The target is ribosome maturation factor RimM from Bacteroidales, possibly a single domain of it.

Target sequence: MIREEEVIYIGRITRYRGIIGEVELQFTNDAFDRGEAEYLVLKRDGILVPYFWEEYRFKNDSTVILKLVDIDTEAAAKRLVGAEVFYPAAAISEEDADTLPSLKALVGFEVSDQQDSSLGRITDVDDSSVNILLSLSSGHLIPYHDDFLLHYDLQKKILQLNLPEGILDLI

Starting nanobody, numbered sequentially rather than by an antibody scheme: QLQLVESGGGLVQAGGSMRLSCAASGSGNVVLDGWHRQAPGKQRELVAAIGDGVTRIDDSVKGRFTISRDNTKNTVYLQMNSLKVEDTAVYYCARLTRSGSDWRVYWGQGTQVTVSS

A model of the two together, with the target as the first chain:
């Protein structure tokens, strides 16, 4: 049984495509393209299920077209639409695990302050400008800057930040 | 030093509209702007926030209130439509700025909005 702490979120299946079972993965984390595992983990009915890919190709910088093993019909592909998609954390090299991922890959990470008090889970990242903003499950909207970073753990999905005084009162 | 000055408040009948303005005097990289409100006997609550590429509206006012910026005037607006008596409060604007490694939160003095039935 695959446990949630063993995987990291990479995106969502947004469409099925054609009649041979292809799907579109809209990803926020490209670990699948850098790591050693050749399978993805989909959340189906609350359960994490491995799916091996046969091949994939990029549609653009945030979307890939996947052909998954044993997903061979339009009907099979359609049933996967909406599924959250994950990548095995252990398949990420130690060099990549020590490097802060792209900021959008932080979606799903639990954020804590300098006293290790939980601020919630990241639900969205806006990096469209120099002012990077994190939306948290708690309702907070907080800035990200490298100067705040105290600690992160890609496998445990933890981000600890030293936030300037008064920021949490703002949003 | 940055100062925030709210204006545009006052008395309005239920169902009416009002636009609040928050004029900022000063400079700095603007990270976030927000509008908060505090009704008598209640805690201050967030109404709306705006940053580059991000807008947040509290669920209680979604569809009725809109936040916007005019960077050429260094001013943030709250457009309030379909006002209800429950929207009666002192409204405060707030701003998060950055200058180098210096991050600061500023608050305005507040403007009264009174919605009569």
């Amino acid at each position: 049984m695959i446990r949630e702490e063993e995987v990291i979120y990479i995106g969502r299946i947004t469409r099925y495509r054609g009649i041979i079972g292809e799907v579109e993965l809209q990803f926020t984390n490209d670990a699948f393209d850098r790591g050693e595992a050749e399978y993805l983990v989909l959340k189906r009915d609350g359960i994490l299920v491995p799916y091996f890919w046969e091949e994939y190709r990029f549609k653009n910088d945030s979307t890939v077209i996947l052909k998954l093993v044993d997903i061979d019909t339009e009907a099979a592909a359609k049933r996967l639409v909406g599924a959250e998609v994950f990548y095995p954390a252990a398949a990420i090299s130690e060099e990549d695990a020590d490097t802060l991922p792209s900021l959008k890959a932080l979606v799903g990470f639990e954020v804590s302050d300098q006293q290790d008090s939980s601020l919630g889970r990241i639900t969205d990242v806006d990096d469209s400008s120099v002012n990077i903003l994190l939306s948290l499950s708690s309702g907070h909207l907080i800035p990200y800057h490298d100067d705040f970073l105290l600690h992160y753990d890609l496998q445990k999905k933890i981000l600890q930040l030293n936030l300037p005084e008064g920021i949490l009162d703002l949003i | 030093q940055l100062q925030l000055v709210e204006s545009g408040g006052g008395l309005v009948q239920a169902g009416g509209s009002m636009r609040l303005s928050c004029a900022a005097s000063g400079s700095g990289n603007v990270v976030l702007d927000g509008w908060h409100r505090q009704a008598p006997g209640k805690q201050r609550e967030l109404v709306a926030a705006i940053g580059d590429g991000v807008t947040r509206i509290d669920d209680s006012v979604k569809g009725r209130f809109t936040i916007s910026r005019d960077n050429t005037k260094n001013t943030v607006y709250l457009q309030m439509n379909s006002l209800k008596v429950e929207d009666t409060a002192v409204y405060y604007c707030a701003r998060l700025t950055r200058s180098g490694s210096d991050w600061r939160v500023y608050w305005g003095q507040g403007t009264q909005v009174t919605v009569s039935s």

All structures and outcomes here came from comparing computed models, and none was measured.

Round 1 tried A49→I in the binder's CDR2, where alanine had no consistent contact with the target. Predicted binding stayed about the same, and the starting design remained the running best. Isoleucine did reach target L141, but this extra hydrophobic contact apparently added little.

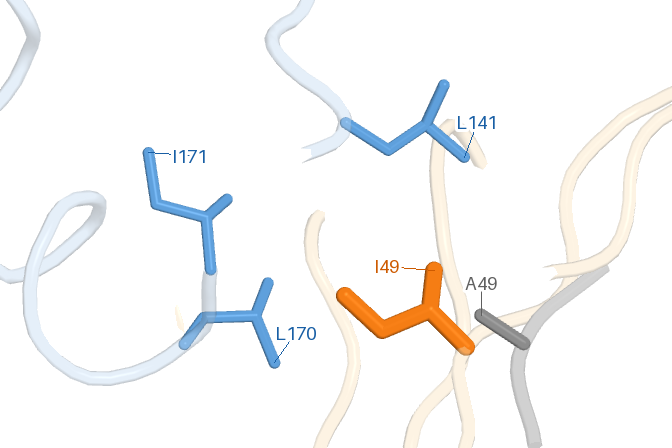
A49→I near target L141, L170 and I171, with the old side chain in gray, the new one in orange and target residues in blue. Here and below, any dashes link polar atoms that lie close in one sampled model; the text goes by what most predictions agree on, which may be fewer bonds.

Round 2 replaced two CDR2 glycines with G51→P/G53→S. G51 had grazed target L133, and G53 had lain lightly against target D126 and S128. The variant ranked lower and was dropped. P51 rested against L133, S53 hydrogen-bonded to S128, and binder R56 gained a bond to target S135. However, binder V54 left target L133 and L141, and binder V30 lost its backbone bond to target N131. Glycine permits backbone shapes that other residues resist, so either change may have distorted the loop.

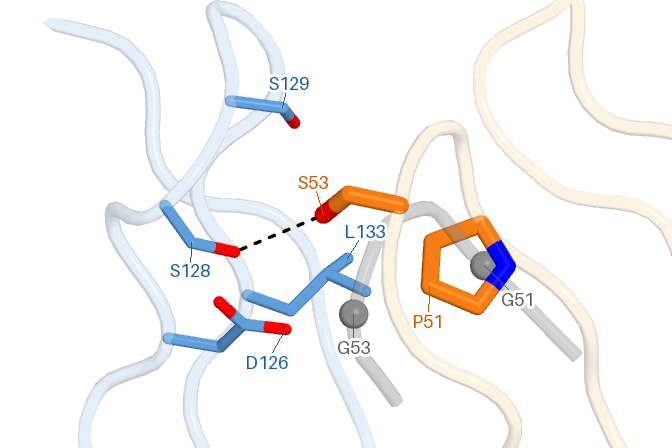
G51→P/G53→S beside target D126, S128, S129 and L133.

In round 3, N29→F/D52→Y replaced a CDR1 asparagine that hydrogen-bonded to target N131 and a CDR2 aspartate that touched target S129. Computed binding went down, so neither was kept. F29 met target F27, D61 and V130, while Y52 met target D61 and N131. The rings may not have repaid the lost hydrogen bond in these largely polar surroundings, though the two effects could not be separated.

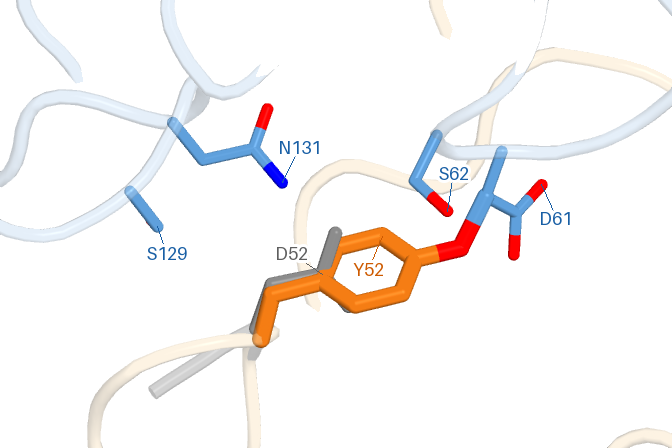
D52→Y near target D61, S129 and N131, with the old binder overlaid on the new pose.

Round 4 combined D52→K/S101→H. Binder D52 sat against target S129, and S101 in CDR3 only brushed target D147. This was a better predicted binder and became the running best. K52 kept the S129 contact and formed a salt bridge with target D61, H101 lay against D147 and hydrogen-bonded to it, and the backbone of binder G53 bonded to target D126. Swapping a negative charge for a positive one probably suited this acidic surface, but either change could have supplied the gain.

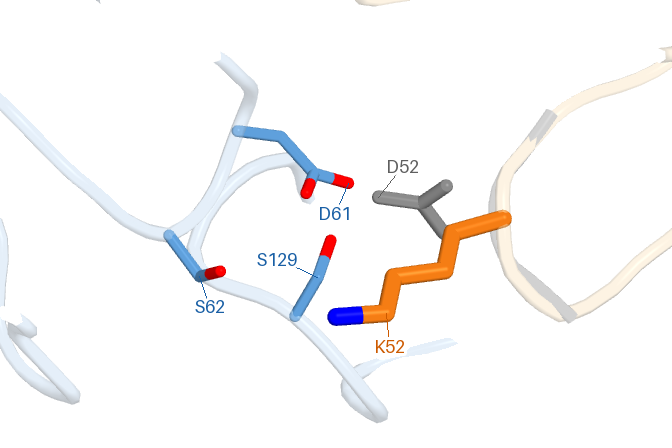
D52→K near target D61, S62 and S129, with the old binder overlaid on the new pose.

Round 5 introduced V54→Y/H101→Y. V54 in CDR2 had nestled against target D126, L133 and L141, while H101 held its bond to target D147. The pair ranked far lower and was discarded. The binder could not be placed reliably, so there were no new contacts to interpret. Crowding at position 54 and loss of the histidine's bond were both possible causes.

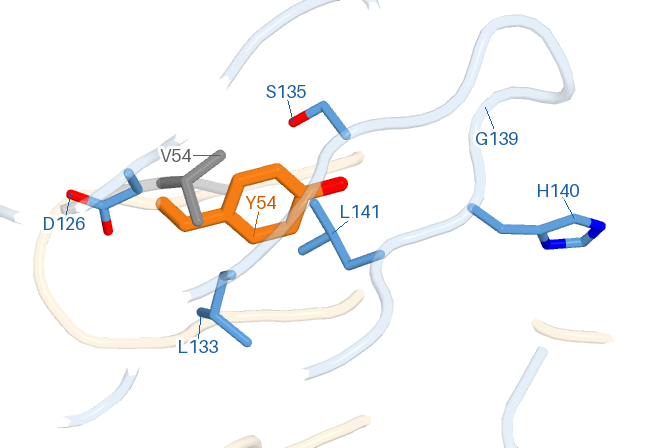
V54→Y overlaid on the earlier design's pose, among target D126, L133 and L141.

Round 6 made N29→I/K52→H, replacing the binder side chains that hydrogen-bonded to target N131 and paired with target D61, respectively. The result was a poorer predicted binder and was set aside. I29 only skimmed N131, and H52 touched target S129 without a salt bridge. Binder G53 also lost its bond to target D126, and binder W103 left target P143. Isoleucine's side chain cannot hydrogen-bond and histidine is mostly uncharged, so lost polar pairing was a plausible cause.

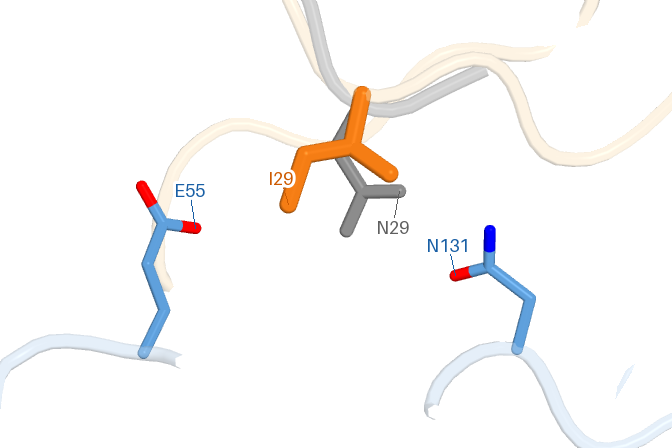
N29→I near target E55 and N131, with the old binder overlaid on the new pose.

Round 7 tested V54→Y/H101→R, again replacing the valine beside target D126, L133 and L141 and the histidine on target D147. Computed binding fell sharply, and the running best stood. Once more, no trustworthy pose emerged. The shared change suggested that tyrosine fitted poorly at position 54, although it was never tested alone and both variants also removed H101.

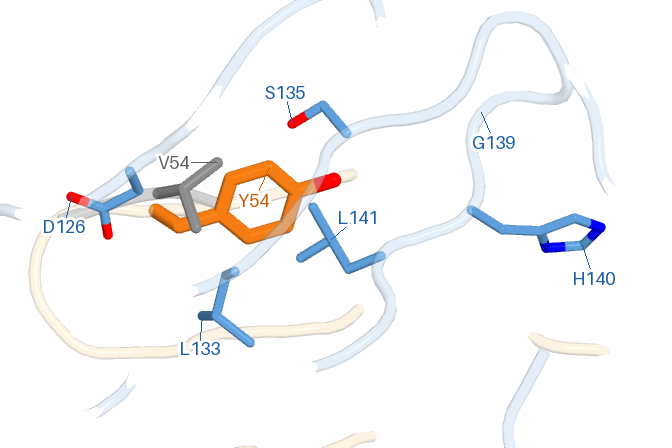
V54→Y overlaid on the earlier design's pose, with target D126, L133, S135 and L141.

Round 8 changed only R98→Y in CDR3, where arginine formed a salt bridge with target D33. This was predicted to weaken binding greatly and was not kept. The pose was too uncertain to show what tyrosine touched. The design at this stage may have depended on that charge pair to hold its orientation.

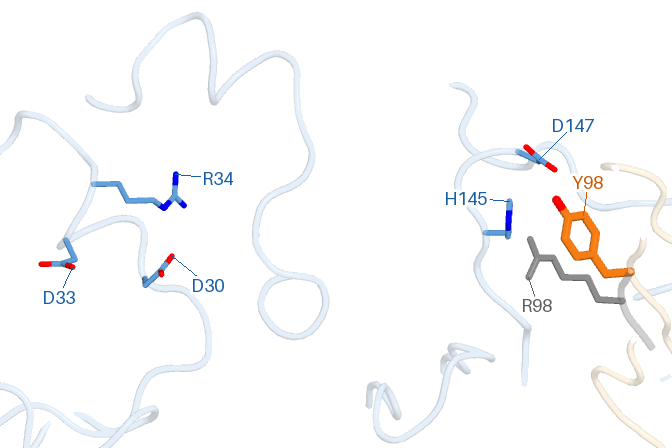
R98→Y near target D33, R34, H145 and D147.

In round 9, R98→K replaced the same partner of target D33 with another positive residue. The variant ranked lower, so arginine stayed. Lysine made no salt bridge and had only a glancing contact with target H145. Charge alone seemed insufficient, perhaps because lysine lacks the reach and the broad hydrogen-bonding head of arginine.

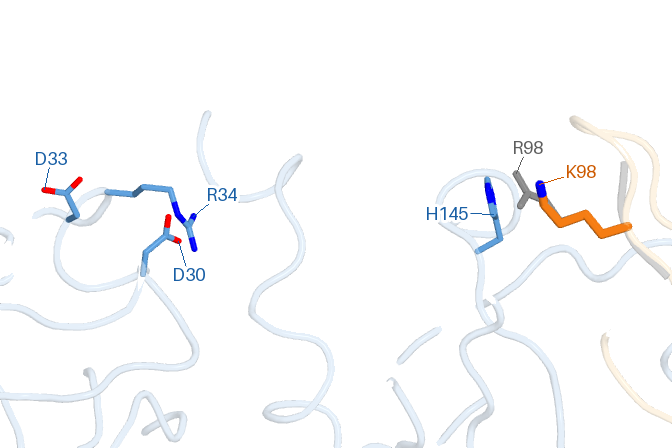
R98→K beside target D30, D33, R34 and H145.

Round 10 made V54→K, at the valine touching target D126, L133 and L141. Computed binding went up, and this became the running best. K54 formed salt bridges with target D124 and D126 while still contacting both leucines. Binder K52 also gained a salt bridge with D126 and a hydrogen bond to its backbone. In exchange, binder G53 lost its D126 bond, and binder V31 and L32 lost contact with target N131 and L133, respectively. Lysine probably suited the site because its slender hydrocarbon stem could cover the leucines while its charged tip reached the aspartates.

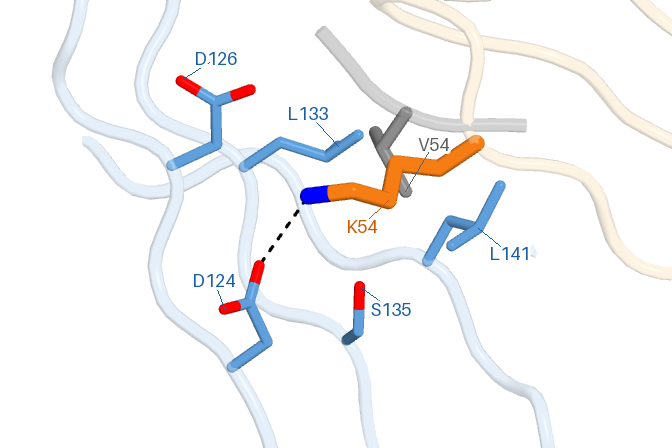
V54→K among target D124, D126, L133 and L141.

Round 11 paired R56→S/R98→Y. R56 in CDR2 had lain along target G139, H140 and L141, hydrogen-bonding to H140 and the backbone of target I171. R98 had paired with target D33, bonded to the backbone of target V130 and touched target H145. The ranking was essentially unchanged, and neither change was carried forward. S56 bonded to the G139 backbone and touched L141, while Y98 bonded to D33 and lay against target F58 and H145. The tyrosine that had been so costly in round 8 was thus tolerated here, possibly because K54 now steadied the pose or because S56 compensated.

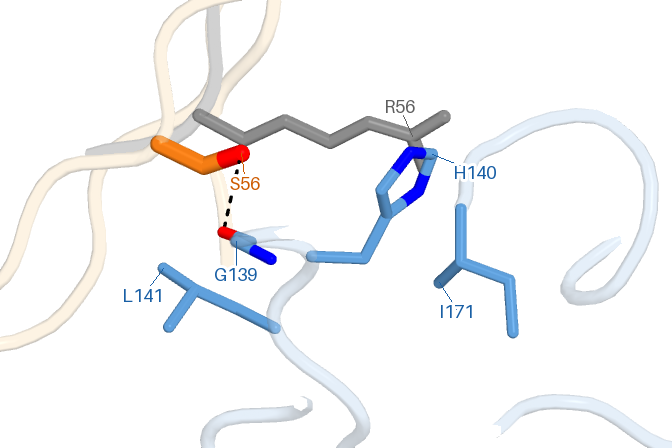
R56→S beside target G139, H140, L141 and I171.

Round 12 tried K52→W. By then this lysine had a salt bridge with target D126, hydrogen bonds to target S129 and the backbones of D126 and N131, and contact with target L133. The change was predicted to destabilize the complex severely and was rejected. Tryptophan lay against target F58, N60 and N131. Binder S27 and N29 found new partners in target E55 and D33, while binder K54 and R56 lost contacts. The ring apparently could not replace lysine's polar network and may have shifted the binder.

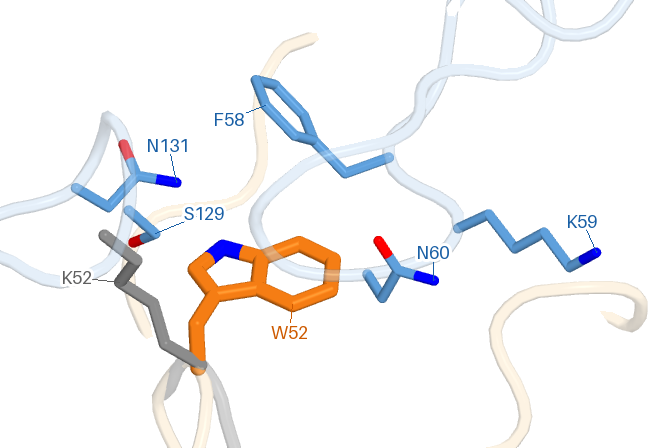
K52→W near target F58, N60 and N131, with the old binder overlaid on the new pose.

Round 13 put K52→Y into that same network around target D126, S129 and N131. It was a far poorer predicted binder, so lysine stayed. Tyrosine touched target D61 and S129 without reproducing the bonds, and binder R56 and R98 lost their hydrogen bonds to the target backbone. With round 12, this suggested that the site favored a flexible, positive hydrogen-bond donor over an aromatic ring.

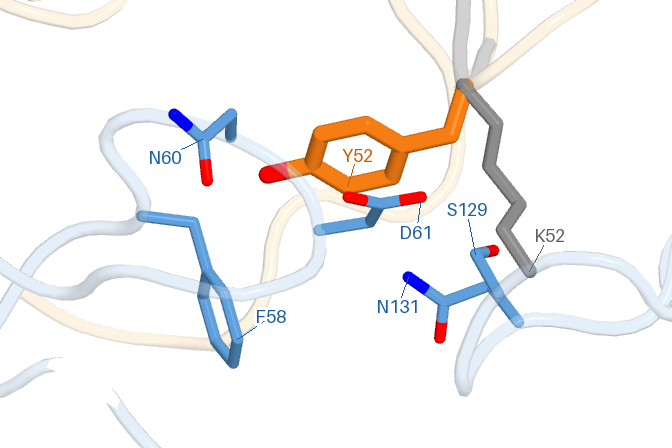
K52→Y near target D61, S129 and N131, with the old binder overlaid on the new pose.

Round 14 made R56→Y, replacing the binder arginine that ran along target G139, H140 and L141 and bonded to target H140 and I171. This was predicted to strengthen binding and gave a new running best. Tyrosine kept the contacts with G139 and H140, including the H140 hydrogen bond. Elsewhere, binder H36 bonded to the backbone of target L170, binder L32 returned to target L133, and binder K54 traded contact with L133 for closer contact with target D126. Tyrosine's own contacts did not explain the gain, but its more rigid side chain may have let the neighbors settle better.

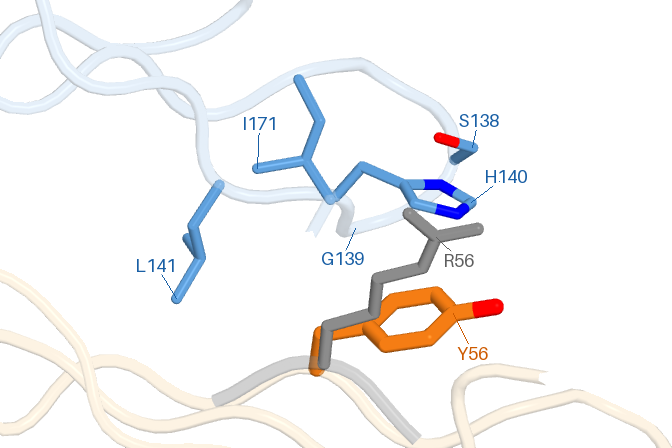
R56→Y alongside target G139, H140, L141 and I171.

Round 15 tested A49→L, at an alanine now in faint contact with target L141. Computed binding held about level, and the change was not adopted. Leucine reached target L141, L170 and I171, and binder H101 gained a bond to the backbone of target R34. Why these additions brought no benefit was not clear from the contacts.

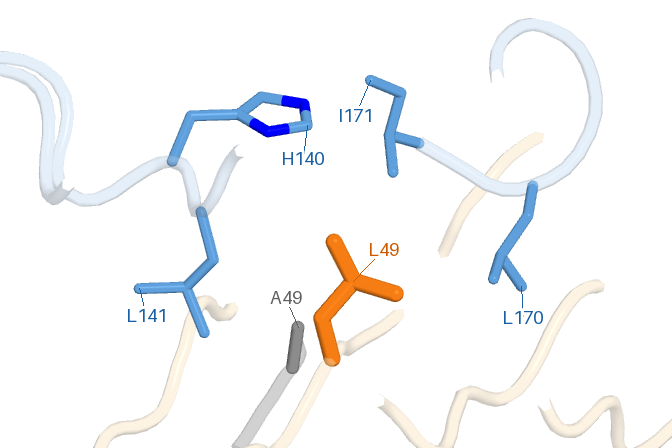
A49→L near target H140, L141, L170 and I171.

In round 16, L96→Y replaced a CDR3 leucine seated against target P143, I167 and L170. The variant ranked much lower and was dropped. Tyrosine touched the same residues, and binder V31 and W103 gained contacts. However, the binder's framework residue L46 left target I171, and binder H36 and R98 lost their bonds to the backbones of target L170 and V130. The larger, hydroxyl-tipped ring probably fitted this hydrophobic patch poorly and pushed nearby surfaces apart.

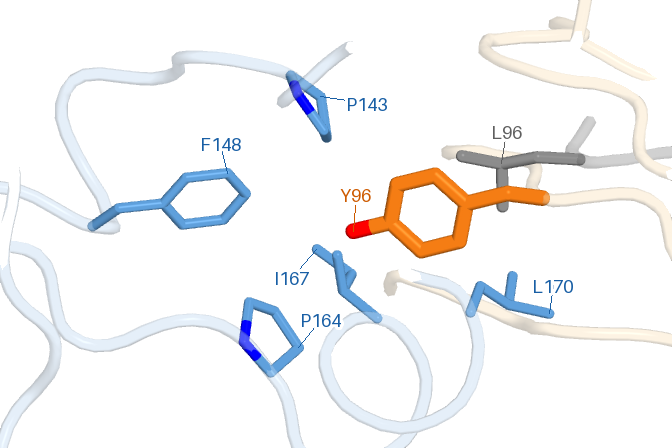
L96→Y among target P143, F148, I167 and L170.

Round 17 tried A49→V at the alanine on the fringe of target L141. It ranked about the same, leaving the running best in place. Valine made only marginal contact with target L141 and L170. Since isoleucine and leucine had also made little difference, this position seemed to have spare room that was not worth filling.

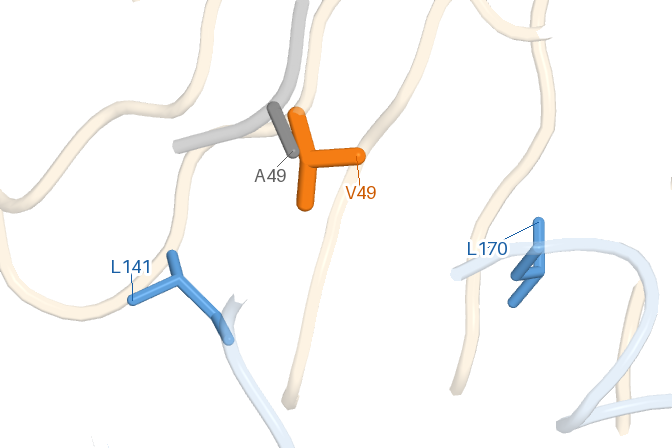
A49→V beside target L141 and L170.

Round 18 made W103→Y in CDR3, where tryptophan spanned target P143, H145, F148 and I167. The change was predicted to weaken binding and was not kept. Tyrosine retained the other partners but lost P143, and binder K52 lost some contact with target N131. The smaller ring probably covered this patch less completely.

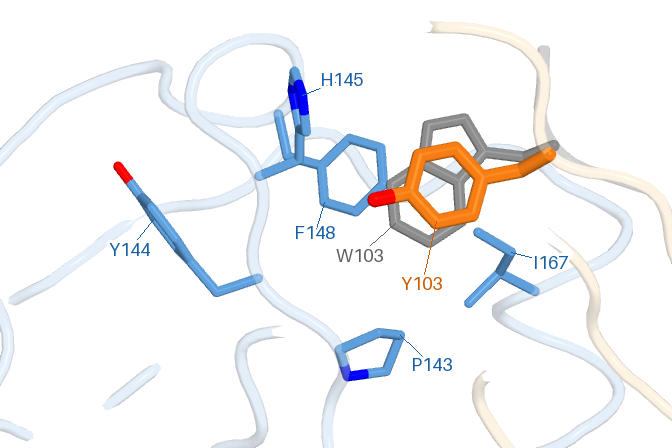
W103→Y against target P143, H145, F148 and I167.

The overall best was the design from round 14, carrying D52→K/V54→K/R56→Y/S101→H. It ranked far higher than the starting nanobody, and its interface was predicted with confidence.

Final sequence: QLQLVESGGGLVQAGGSMRLSCAASGSGNVVLDGWHRQAPGKQRELVAAIGKGKTYIDDSVKGRFTISRDNTKNTVYLQMNSLKVEDTAVYYCARLTRSGHDWRVYWGQGTQVTVSS

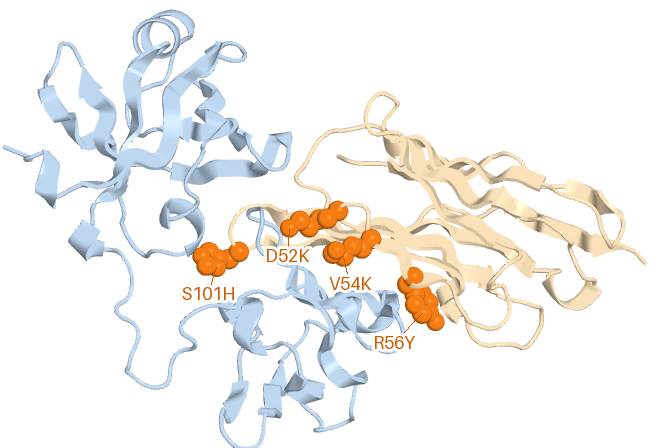
The final complex, with the target in pale blue, the binder in pale orange and side chains that differ from the start as orange spheres.

Overall, the predictions favored flexible positive side chains in CDR2 facing the target's acidic stretch. Binder K52 engaged target D126, S129 and N131, while binder K54 paired with target D124 and lay against target D126 and L141. Next to them, tyrosine was preferred at binder position 56, against target G139 and H140. In CDR3, arginine was the safest choice at 98 for reaching target D33, with tyrosine tolerated in only one context. Binder H101 supplied a hydrogen bond to target D147, although its own benefit was never isolated.

On the hydrophobic side, the predictions favored keeping binder L96 against target P143, I167 and L170, and the broad ring of binder W103 over target P143, H145, F148 and I167. Binder L32, H36, L46, V105 and W107 also lined this region but were never varied. In CDR1, binder N29 and the V30 backbone hydrogen-bonded to target N131.

The models argued against aromatic residues at binder position 52, tyrosine at 96 or 103, and lysine at 98. On evidence from paired changes only, they also disfavored tyrosine at 54, hydrophobic replacements for N29, and replacing G51 and G53. Larger aliphatic residues at 49 were tolerated but did not improve predicted binding.